The starting design is an antibody Fv modelled against the Drosophila melanogaster gonadal protein gdl.

Target sequence: MADIPATSEGSANTSEAVVEYQQPTPEFLQRKIYFLVDQLRTYHSELPENLQTRISYDLLTELANCVLNDGIFVIVKALMELQHETERHLIKIRMQAENEYEIEVAEWRSKIKDPEELRHILGLMKIKHTKKLHESDTKIIEILDQKVNDQQSTLQKAGVPGFYVTENPKEIKIQMFLLDFILRLSRLKYEPGK

Starting design: VH: EVQLVESGGGLVQPGGSLRLSCAASGYSISSGYAWSWIRQAPGKGLEWLARIDWDDDKYYSTSLKSRLTISRDNSKNTLYLQLNSLRAEDTAVYYCARGLWSYRFDYWGQGTLVTVSS VL: DIQLTQSPSSLSASVGDRVTITCRASQSVHASYLAWYQQKPGKAPKLLIYDASNRATGIPSRFSGSGSGTDFTLTISSLQPEDFATYYCQQYSSWPLTFGQGTKVEIK

Modelled complex:
């Protein structure tokens, strides 16, 4: 059936050096998996006990196998940067609205001398501003929820264990810890023998 | 911007109890993040007390666990801290703070002073 | 538990001085999950730096953080009048969360 020659190579010179740098051995991959599992078990042990029971050691092993493909780290880093930029942008928009309100308040205080008239005007402005902020916050929440959904779908399609689309807060929390573990792994440099 | 406003501090006798409130605005406490109580005794550093997560999981300082209860009312967007069996060393400014999943605190309230004296 | 020790506990400096504050952890802080806070008298702490080296939104570029493992540093490159405060480090790598004891920066 499939006959694989016992001897594969007659020359050991330059071709061996090129192959070693581009194709890691099964032994290298086995040591890398053990290293990754050891790191994940350390991260797991640093969680509060109630979270430790929610994340199984089998899931940690599956995760270690998944991230042997460095492409997962690229995906996770990109997703987290996009979420961070989105959150930063939304905060700036809300800060600008608050600043505009404060400027308008200061302008009315300088223009209106009658204390009772000023109180009435500022009261109306506060109601309008509060409504504007509520509408803005509703939109912000919708944008952030869509980002969570997009992250879950992306990671699920990439084959990352433990990720699937869900709105259940308990399940989302577990997924966020798994994502954090992947991010911690992505910041490590694996060097054999160290 | 997220704003946090603590209330319920004041003078309390030793052995008494208090219930602190933290009213949040600009973000729903049930939508994300971790929401903590942190205190600072006069002239001392910061001490984390308790945390309630958006999914209602709760965590307590080991040394104070028997005397603390953290809770929330999502309809009022408000956190609460109940501290019982008060002692003089509980005199402190009590802050509420929002923490990201990684537990750094990006928004803090102004604090409320609790004084425990006989 | 990870204990954080800041050095110095206090210092006196002039406007324009370069100020360096260190934070040493009793064990490694994974992924550099360390934050720095500034606290002025009568005010709540304010986040300056997260993940050891990232400035929080709105924090001036004169504030910088560095370090990894057990040794972390906050640097103020040119001290301004509004920078006289107490500075705290905090780790969030390992449960429970812990703070340093603080470093007070005073006017010389």
């Amino acid at each position: 059936m499939a006959d694989i020659p016992a001897t594969s190579e007659g020359s050991a010179n330059t071709s061996e050096a090129v192959v070693e740098y581009q194709q890691p051995t099964p032994e290298f991959l086995q040591r890398k998996i053990y290293f990754l599992v050891d790191q994940l078990r350390t991260y797991h042990s640093e969680l509060p006990e109630n979270l430790q029971t929610r994340i199984s050691y089998d899931l940690l092993t599956e995760l270690a196998n998944c991230v042997l493909n460095d492409g997962i780290f690229v995906i996770v880093k990109a997703l987290m940067e996009l979420q961070h930029e989105t959150e930063r942008h939304l905060i700036k928009i809300r800060m600008q609205a608050e600043n505009e309100y404060e400027i308008e308040v200061a302008e009315w205080r300088s223009k209106i001398k009658d204390p009772e008239e000023l109180r009435h005007i500022l009261g109306l402005m506060k109601i309008k501003h509060t409504k504007k902020l509520h509408e803005s916050d509703t939109k912000i929440i919708e944008i952030l929820d869509q980002k969570v959904n997009d992250q879950q779908s992306t990671l699920q399609k990439a084959g990352v264990p433990g990720f699937y689309v869900t709105e259940n807060p308990k399940e989302i929390k577990i997924q966020m810890f798994l994502l954090d573990f992947i991010l911690r792994l992505s910041r490590l440099k694996y060097e054999p023998g160290k | 911007e997220v704003q946090l406003v603590e209330s319920g501090g004041g003078l309390v006798q030793p052995g008494g109890s208090l219930r602190l409130s933290c009213a949040a605005s600009g973000y729903s406490i049930s939508s994300g993040y971790a929401w903590s109580w942190i205190r600072q005794a006069p002239g001392k550093g910061l001490e984390w007390l308790a945390r309630i997560d958006w999914d209602d999981d709760k965590y307590y300082s080991t040394s104070l666990k028997s005397r603390l209860t953290i809770s929330r009312d999502n309809s009022k967007n408000t956190l609460y801290l109940q501290l019982n069996s008060l002692r003089a060393e509980d005199t402190a400014v009590y802050y509420c703070a929002r923490g990201l999943w990684s537990y750094r605190f990006d928004y803090w309230g102004q604090g409320t002073l609790v004084t425990v004296s006989s | 538990d990870i204990q954080l020790t800041q050095s110095p506990s206090s210092l006196s400096a002039s406007v324009g001085d370069r100020v360096t504050i260190t934070c040493r952890a009793s064990q490694s802080v994974h992924a550099s999950y360390l934050a720095w806070y500034q606290q002025k008298p009568g005010k709540a702490p304010k986040l300056l730096i997260y993940d050891a080296s990232n400035r929080a939104t709105g924090i001036p570029s004169r504030f910088s953080g560095s370090g990894s493992g057990t040794d972390f540093t906050l640097t103020i490159s040119s001290l301004q009048p509004e920078d006289f405060a107490t500075y705290y480090c905090q780790q969030y790598s390992s449960w429970p969360l812990t703070f340093g004891q603080g470093t007070k920066v005073e006017i010389k």

All structures and outcomes here come from computational prediction, not from experiment. Binder residues are marked heavy or light and numbered sequentially along each chain.

The Fv sits across a mostly helical surface. In CDR-H2, heavy Asp53, Asp55 and Asp57 form salt bridges with target Lys173, while heavy Trp101 and Tyr103 of CDR-H3 rest on target Met176 and Phe177. The light chain faces target Tyr43, Glu46 and Pro48, along with Asp180, Arg184 and Arg187. Each mutant carries one swap and is compared with the parent, the best design up to that point.

## Light p.His30Trp

The predicted effect of light p.His30Trp, in CDR-L1, is negative. The parent's histidine lies against target Tyr43 and hydrogen-bonds to Glu46, whereas the mutant cannot be placed reliably on the target. Tryptophan may be too bulky to keep that polar contact. The parent is unchanged.

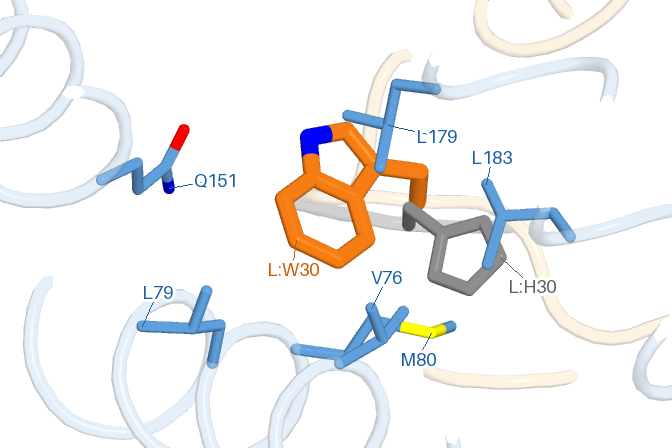
Light p.His30Trp, with the parent overlaid on the mutant's pose, shows the old side chain in gray, the new in orange, and target residues including Val76, Met80 and Leu183 in blue. In every panel, a dashed line is a polar contact in that particular model; some don't hold up in repeat predictions, and the text doesn't count them.

## Heavy p.Tyr59Asp

Heavy p.Tyr59Asp, in CDR-H2, scores below the parent and is dropped. The tyrosine covers target Pro48 and Asn50 and hydrogen-bonds to Asn50 and Lys173. The mutant's placement is uncertain, but aspartate probably lacks the reach and flat surface to span these residues.

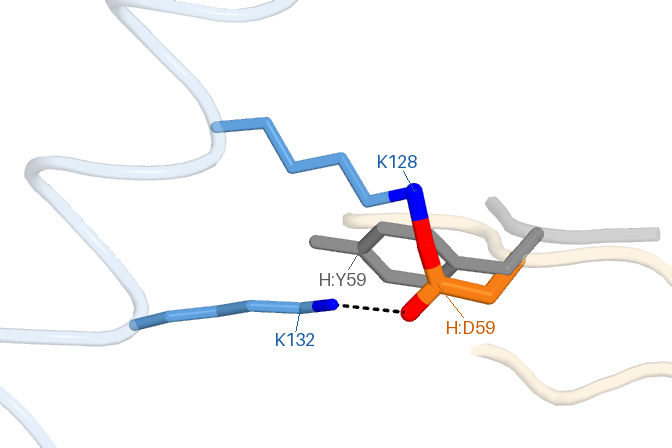
Heavy p.Tyr59Asp appears with target Lys128 and Lys132, the parent overlaid on the mutant's pose.

## Light p.His30Asn

Light p.His30Asn is predicted to boost binding, and this mutant becomes the parent. Like histidine, asparagine sits against target Tyr43 and hydrogen-bonds to Glu46. The unchanged contacts do not explain the gain, although a compact amide may fit this polar site more easily than a ring.

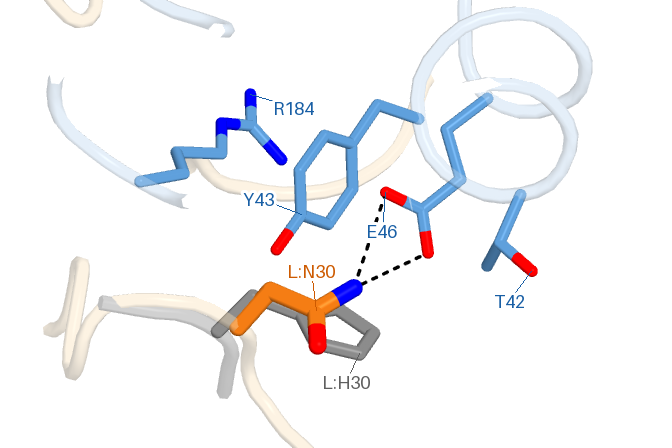
Light p.His30Asn is shown with target Thr42, Tyr43, Glu46 and Arg184.

## Heavy p.Trp101Lys

With heavy p.Trp101Lys in CDR-H3, the Fv is a far poorer predicted binder. The parent's tryptophan leans on target Met176 and Asp180, and no dependable complex emerges with lysine. Any attraction to Asp180 apparently cannot replace a broad ring against the methionine. Tryptophan stays.

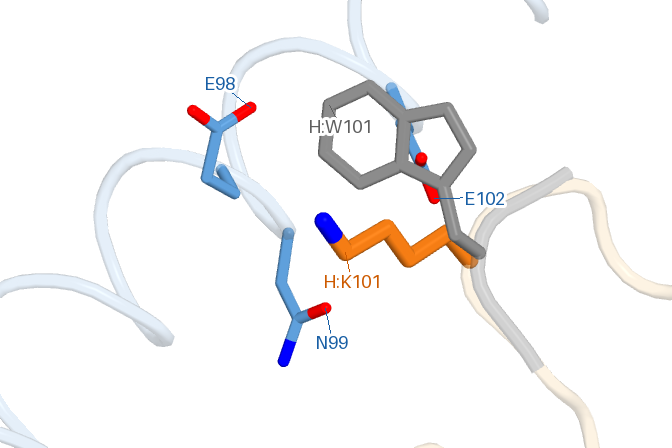
Heavy p.Trp101Lys is drawn with target Glu98, Asn99 and Glu102, the parent superimposed on the mutant.

## Heavy p.Asp53Asn

The CDR-H2 swap heavy p.Asp53Asn is computed to be strongly unfavorable and is not kept. Aspartate forms a salt bridge with target Lys173, while the mutant has no well-defined position on the target. Because asparagine is nearly the same size but neutral, the lost charge is the likely cause.

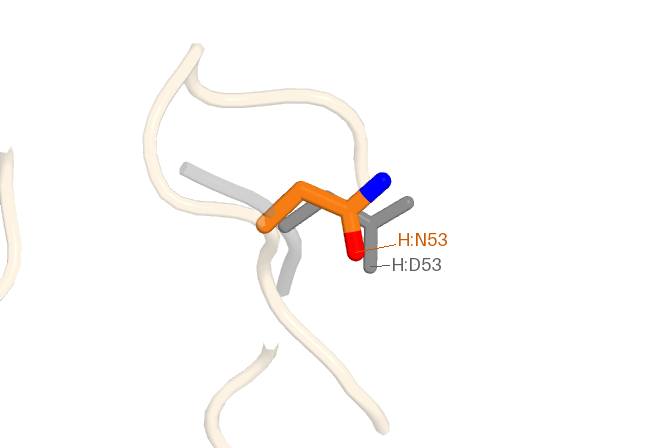
Heavy p.Asp53Asn is seen close up, with the parent overlaid on the mutant's pose.

## Light p.Ser94Asn

Light p.Ser94Asn, in CDR-L3, scores far below the parent, so serine remains. The serine nestles against target Glu46, and the mutant's model is too uncertain to assign new contacts. One plausible reading is that there is little room here for a longer side chain, even a polar one.

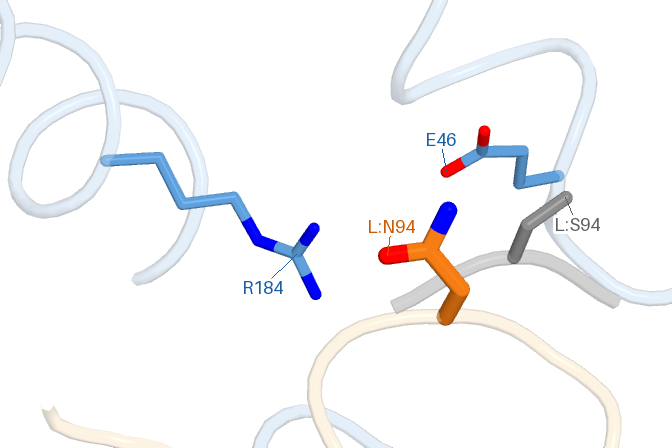
The view of light p.Ser94Asn includes target Glu46 and Arg184.

## Heavy p.Ala34Tyr

Heavy p.Ala34Tyr, in CDR-H1, gives a better predicted binder and is carried forward. Alanine makes no consistent contact with the target, whereas tyrosine just reaches target Lys173 and Phe177. The ring may fill spare space beside that helix, though such faint contacts explain the gain only in part.

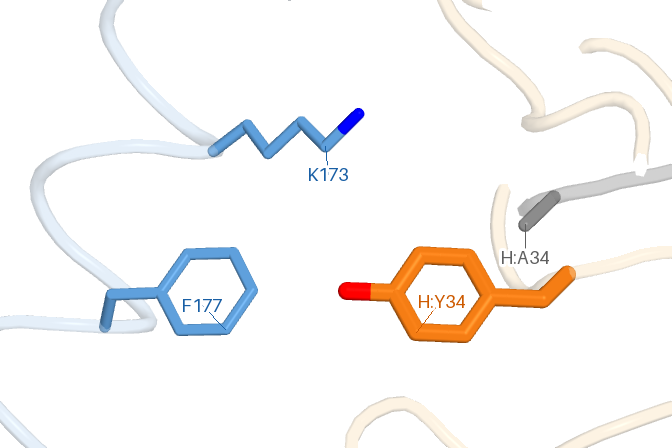
Heavy p.Ala34Tyr is shown with target Lys173 and Phe177.

## Heavy p.Trp54Phe

In CDR-H2, heavy p.Trp54Phe is predicted to diminish binding sharply and is discarded. In the current parent, tryptophan rests on target Lys173 and Met176. Phenylalanine meets these as well as Pro169 and Ile172. Elsewhere, backbone hydrogen bonds appear from heavy Glu1 to target Arg94 and Glu98, and from heavy Gly26 to target Asp137. The added contacts do not account for the loss, but they suggest that the Fv shifts when the ring shrinks.

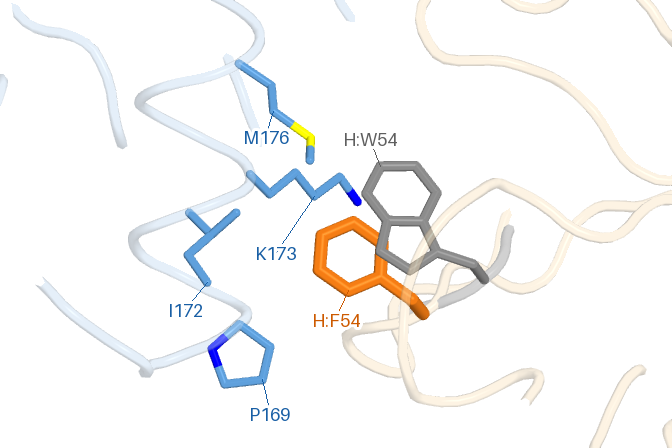
Heavy p.Trp54Phe appears with target Pro169, Ile172, Lys173 and Met176.

## Light p.Ala31Gly

The predicted effect of light p.Ala31Gly, in CDR-L1, is roughly neutral, and the parent stands. Alanine lies against target Arg184, while glycine only grazes Arg187. The methyl group therefore seems to contribute little.

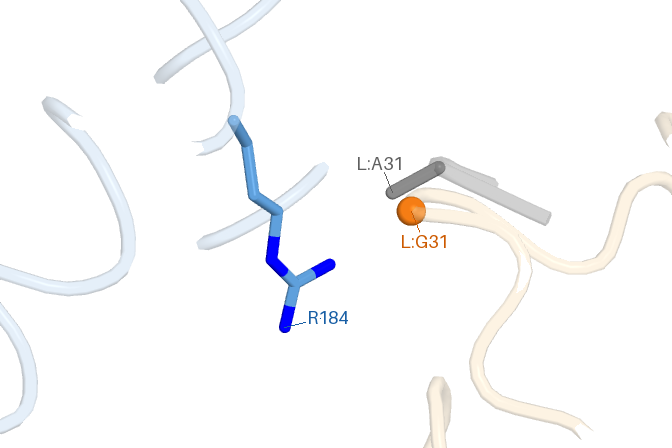
Light p.Ala31Gly is drawn with target Arg184.

## Light p.Ala31Ser

At the same position, light p.Ala31Ser is computed to be favorable, making this mutant the parent. Serine keeps alanine's packing against target Arg184 and adds a hydrogen bond to it, while heavy Tyr59 loses its hydrogen bond to target Lys173. A hydroxyl is a good acceptor for arginine, and since removing the methyl changes little, the new bond probably supplies the gain.

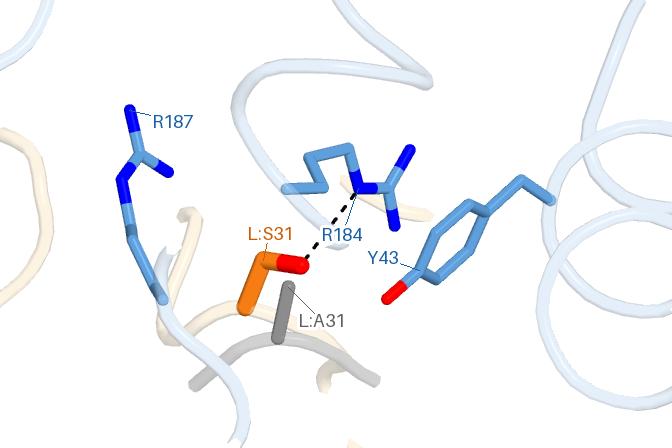
The view of light p.Ala31Ser includes target Tyr43, Arg184 and Arg187.

## Light p.Trp95Leu

Light p.Trp95Leu, in CDR-L3, has a strongly negative predicted effect and is set aside. Tryptophan lies on target Pro48, and its backbone hydrogen-bonds to that of Glu46. Leucine loses the bond and merely brushes the proline. Packing also disappears between heavy Tyr59 and target Asn50, light Tyr33 and target Asp180, and light Ser94 and target Glu46. New contacts from heavy Glu1 to target Arg94 and heavy Tyr33 to target Met1 do not compensate. The ring on the proline thus appears to help seat the wider interface.

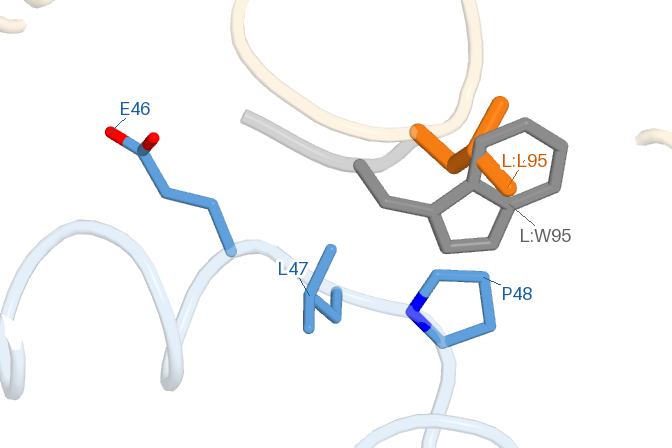
Light p.Trp95Leu is shown with target Glu46, Leu47 and Pro48.

## Heavy p.Trp54Lys

The heavy p.Trp54Lys mutant scores far below the parent, which is retained. Tryptophan now spans target Pro169, Lys173 and Met176, whereas lysine yields no trustworthy arrangement. Repulsion from Lys173 may contribute, but uncharged phenylalanine also fares badly, which points to a need for tryptophan's size and shape.

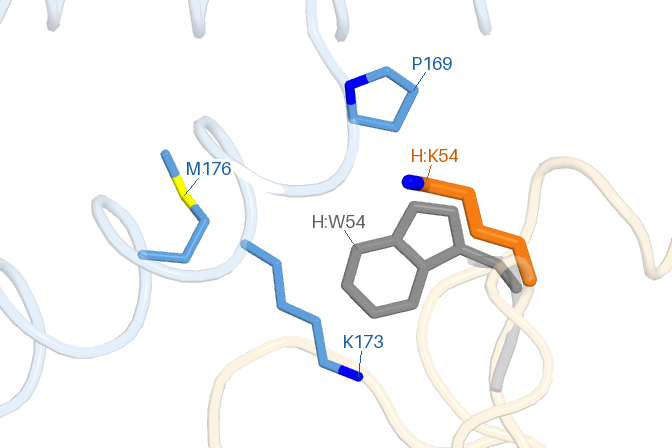
Heavy p.Trp54Lys appears with target Pro169, Lys173 and Met176.

## Light p.Tyr33Glu

Light p.Tyr33Glu, in CDR-L1, is predicted to diminish binding greatly, so tyrosine stays. It hydrogen-bonds to target Asp180 and lies against both Asp180 and Arg184. The mutant's pose is unresolved, but glutamate removes the ring and would probably bring a repelling charge close to Asp180.

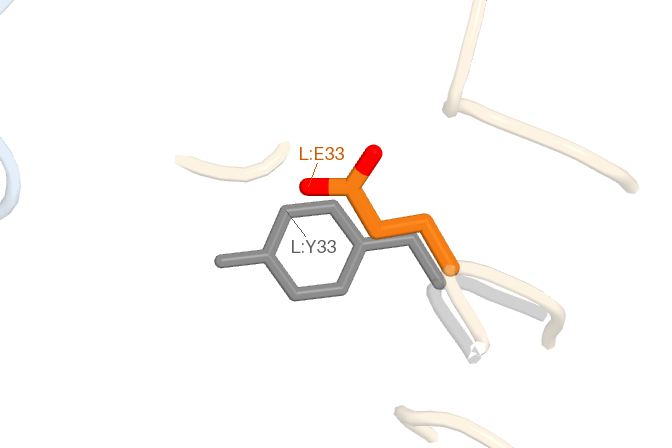
Light p.Tyr33Glu is seen close up, with the parent superimposed on the mutant.

## Heavy p.Asp55Tyr

Heavy p.Asp55Tyr, in CDR-H2, makes a much poorer predicted binder and is not adopted. Aspartate fits against target Pro169, Lys170 and Lys173, with a backbone hydrogen bond to Lys170 and a salt bridge to Lys173. The mutant has no reliable placement. Lost charge and added bulk could both matter, and this swap does not separate them.

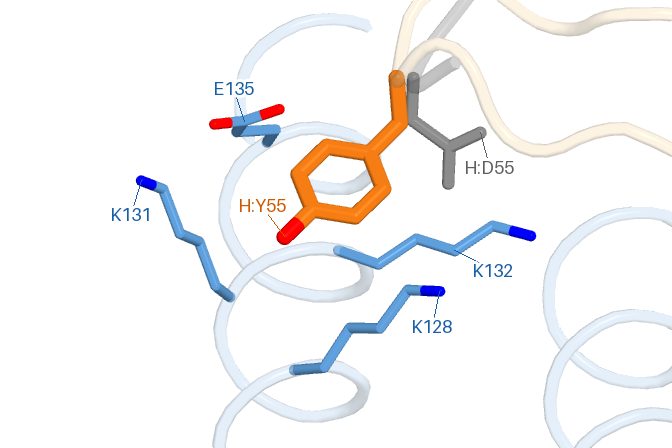
Heavy p.Asp55Tyr is drawn with target Lys128, Lys131, Lys132 and Glu135, the parent overlaid on the mutant's pose.

## The resulting design and the target's preferences

The top-ranked design combines light p.His30Asn, heavy p.Ala34Tyr and light p.Ala31Ser. It is a far better predicted binder than the start, and its interface is modelled with confidence.

Final design: VH: EVQLVESGGGLVQPGGSLRLSCAASGYSISSGYYWSWIRQAPGKGLEWLARIDWDDDKYYSTSLKSRLTISRDNSKNTLYLQLNSLRAEDTAVYYCARGLWSYRFDYWGQGTLVTVSS VL: DIQLTQSPSSLSASVGDRVTITCRASQSVNSSYLAWYQQKPGKAPKLLIYDASNRATGIPSRFSGSGSGTDFTLTISSLQPEDFATYYCQQYSSWPLTFGQGTKVEIK

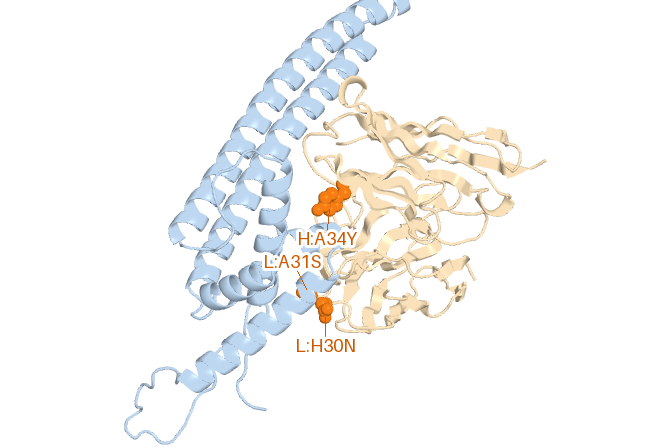
The whole final complex shows the target in pale blue and the binder in pale orange, with side chains that differ from the start as orange spheres.

The predictions favor acidic side chains around target Lys170 and Lys173, supplied by heavy Asp53, Asp55 and the untested Asp57. They also favor large aromatics: heavy Trp54 and Trp101 around target Met176, heavy Tyr59 and light Trp95 at target Pro48, and light Tyr33 at target Asp180. Tyrosine is preferred to alanine at heavy position 34, near target Phe177.

Facing target Glu46 and Arg184, the predicted preference is for small polar residues, namely light Asn30, Ser31 and Ser94. The changes to avoid, on this computed evidence, are removing charge beside target Lys173, exchanging interface aromatics for charged residues, shrinking the tryptophans even to other hydrophobic side chains, and adding bulk next to target Glu46.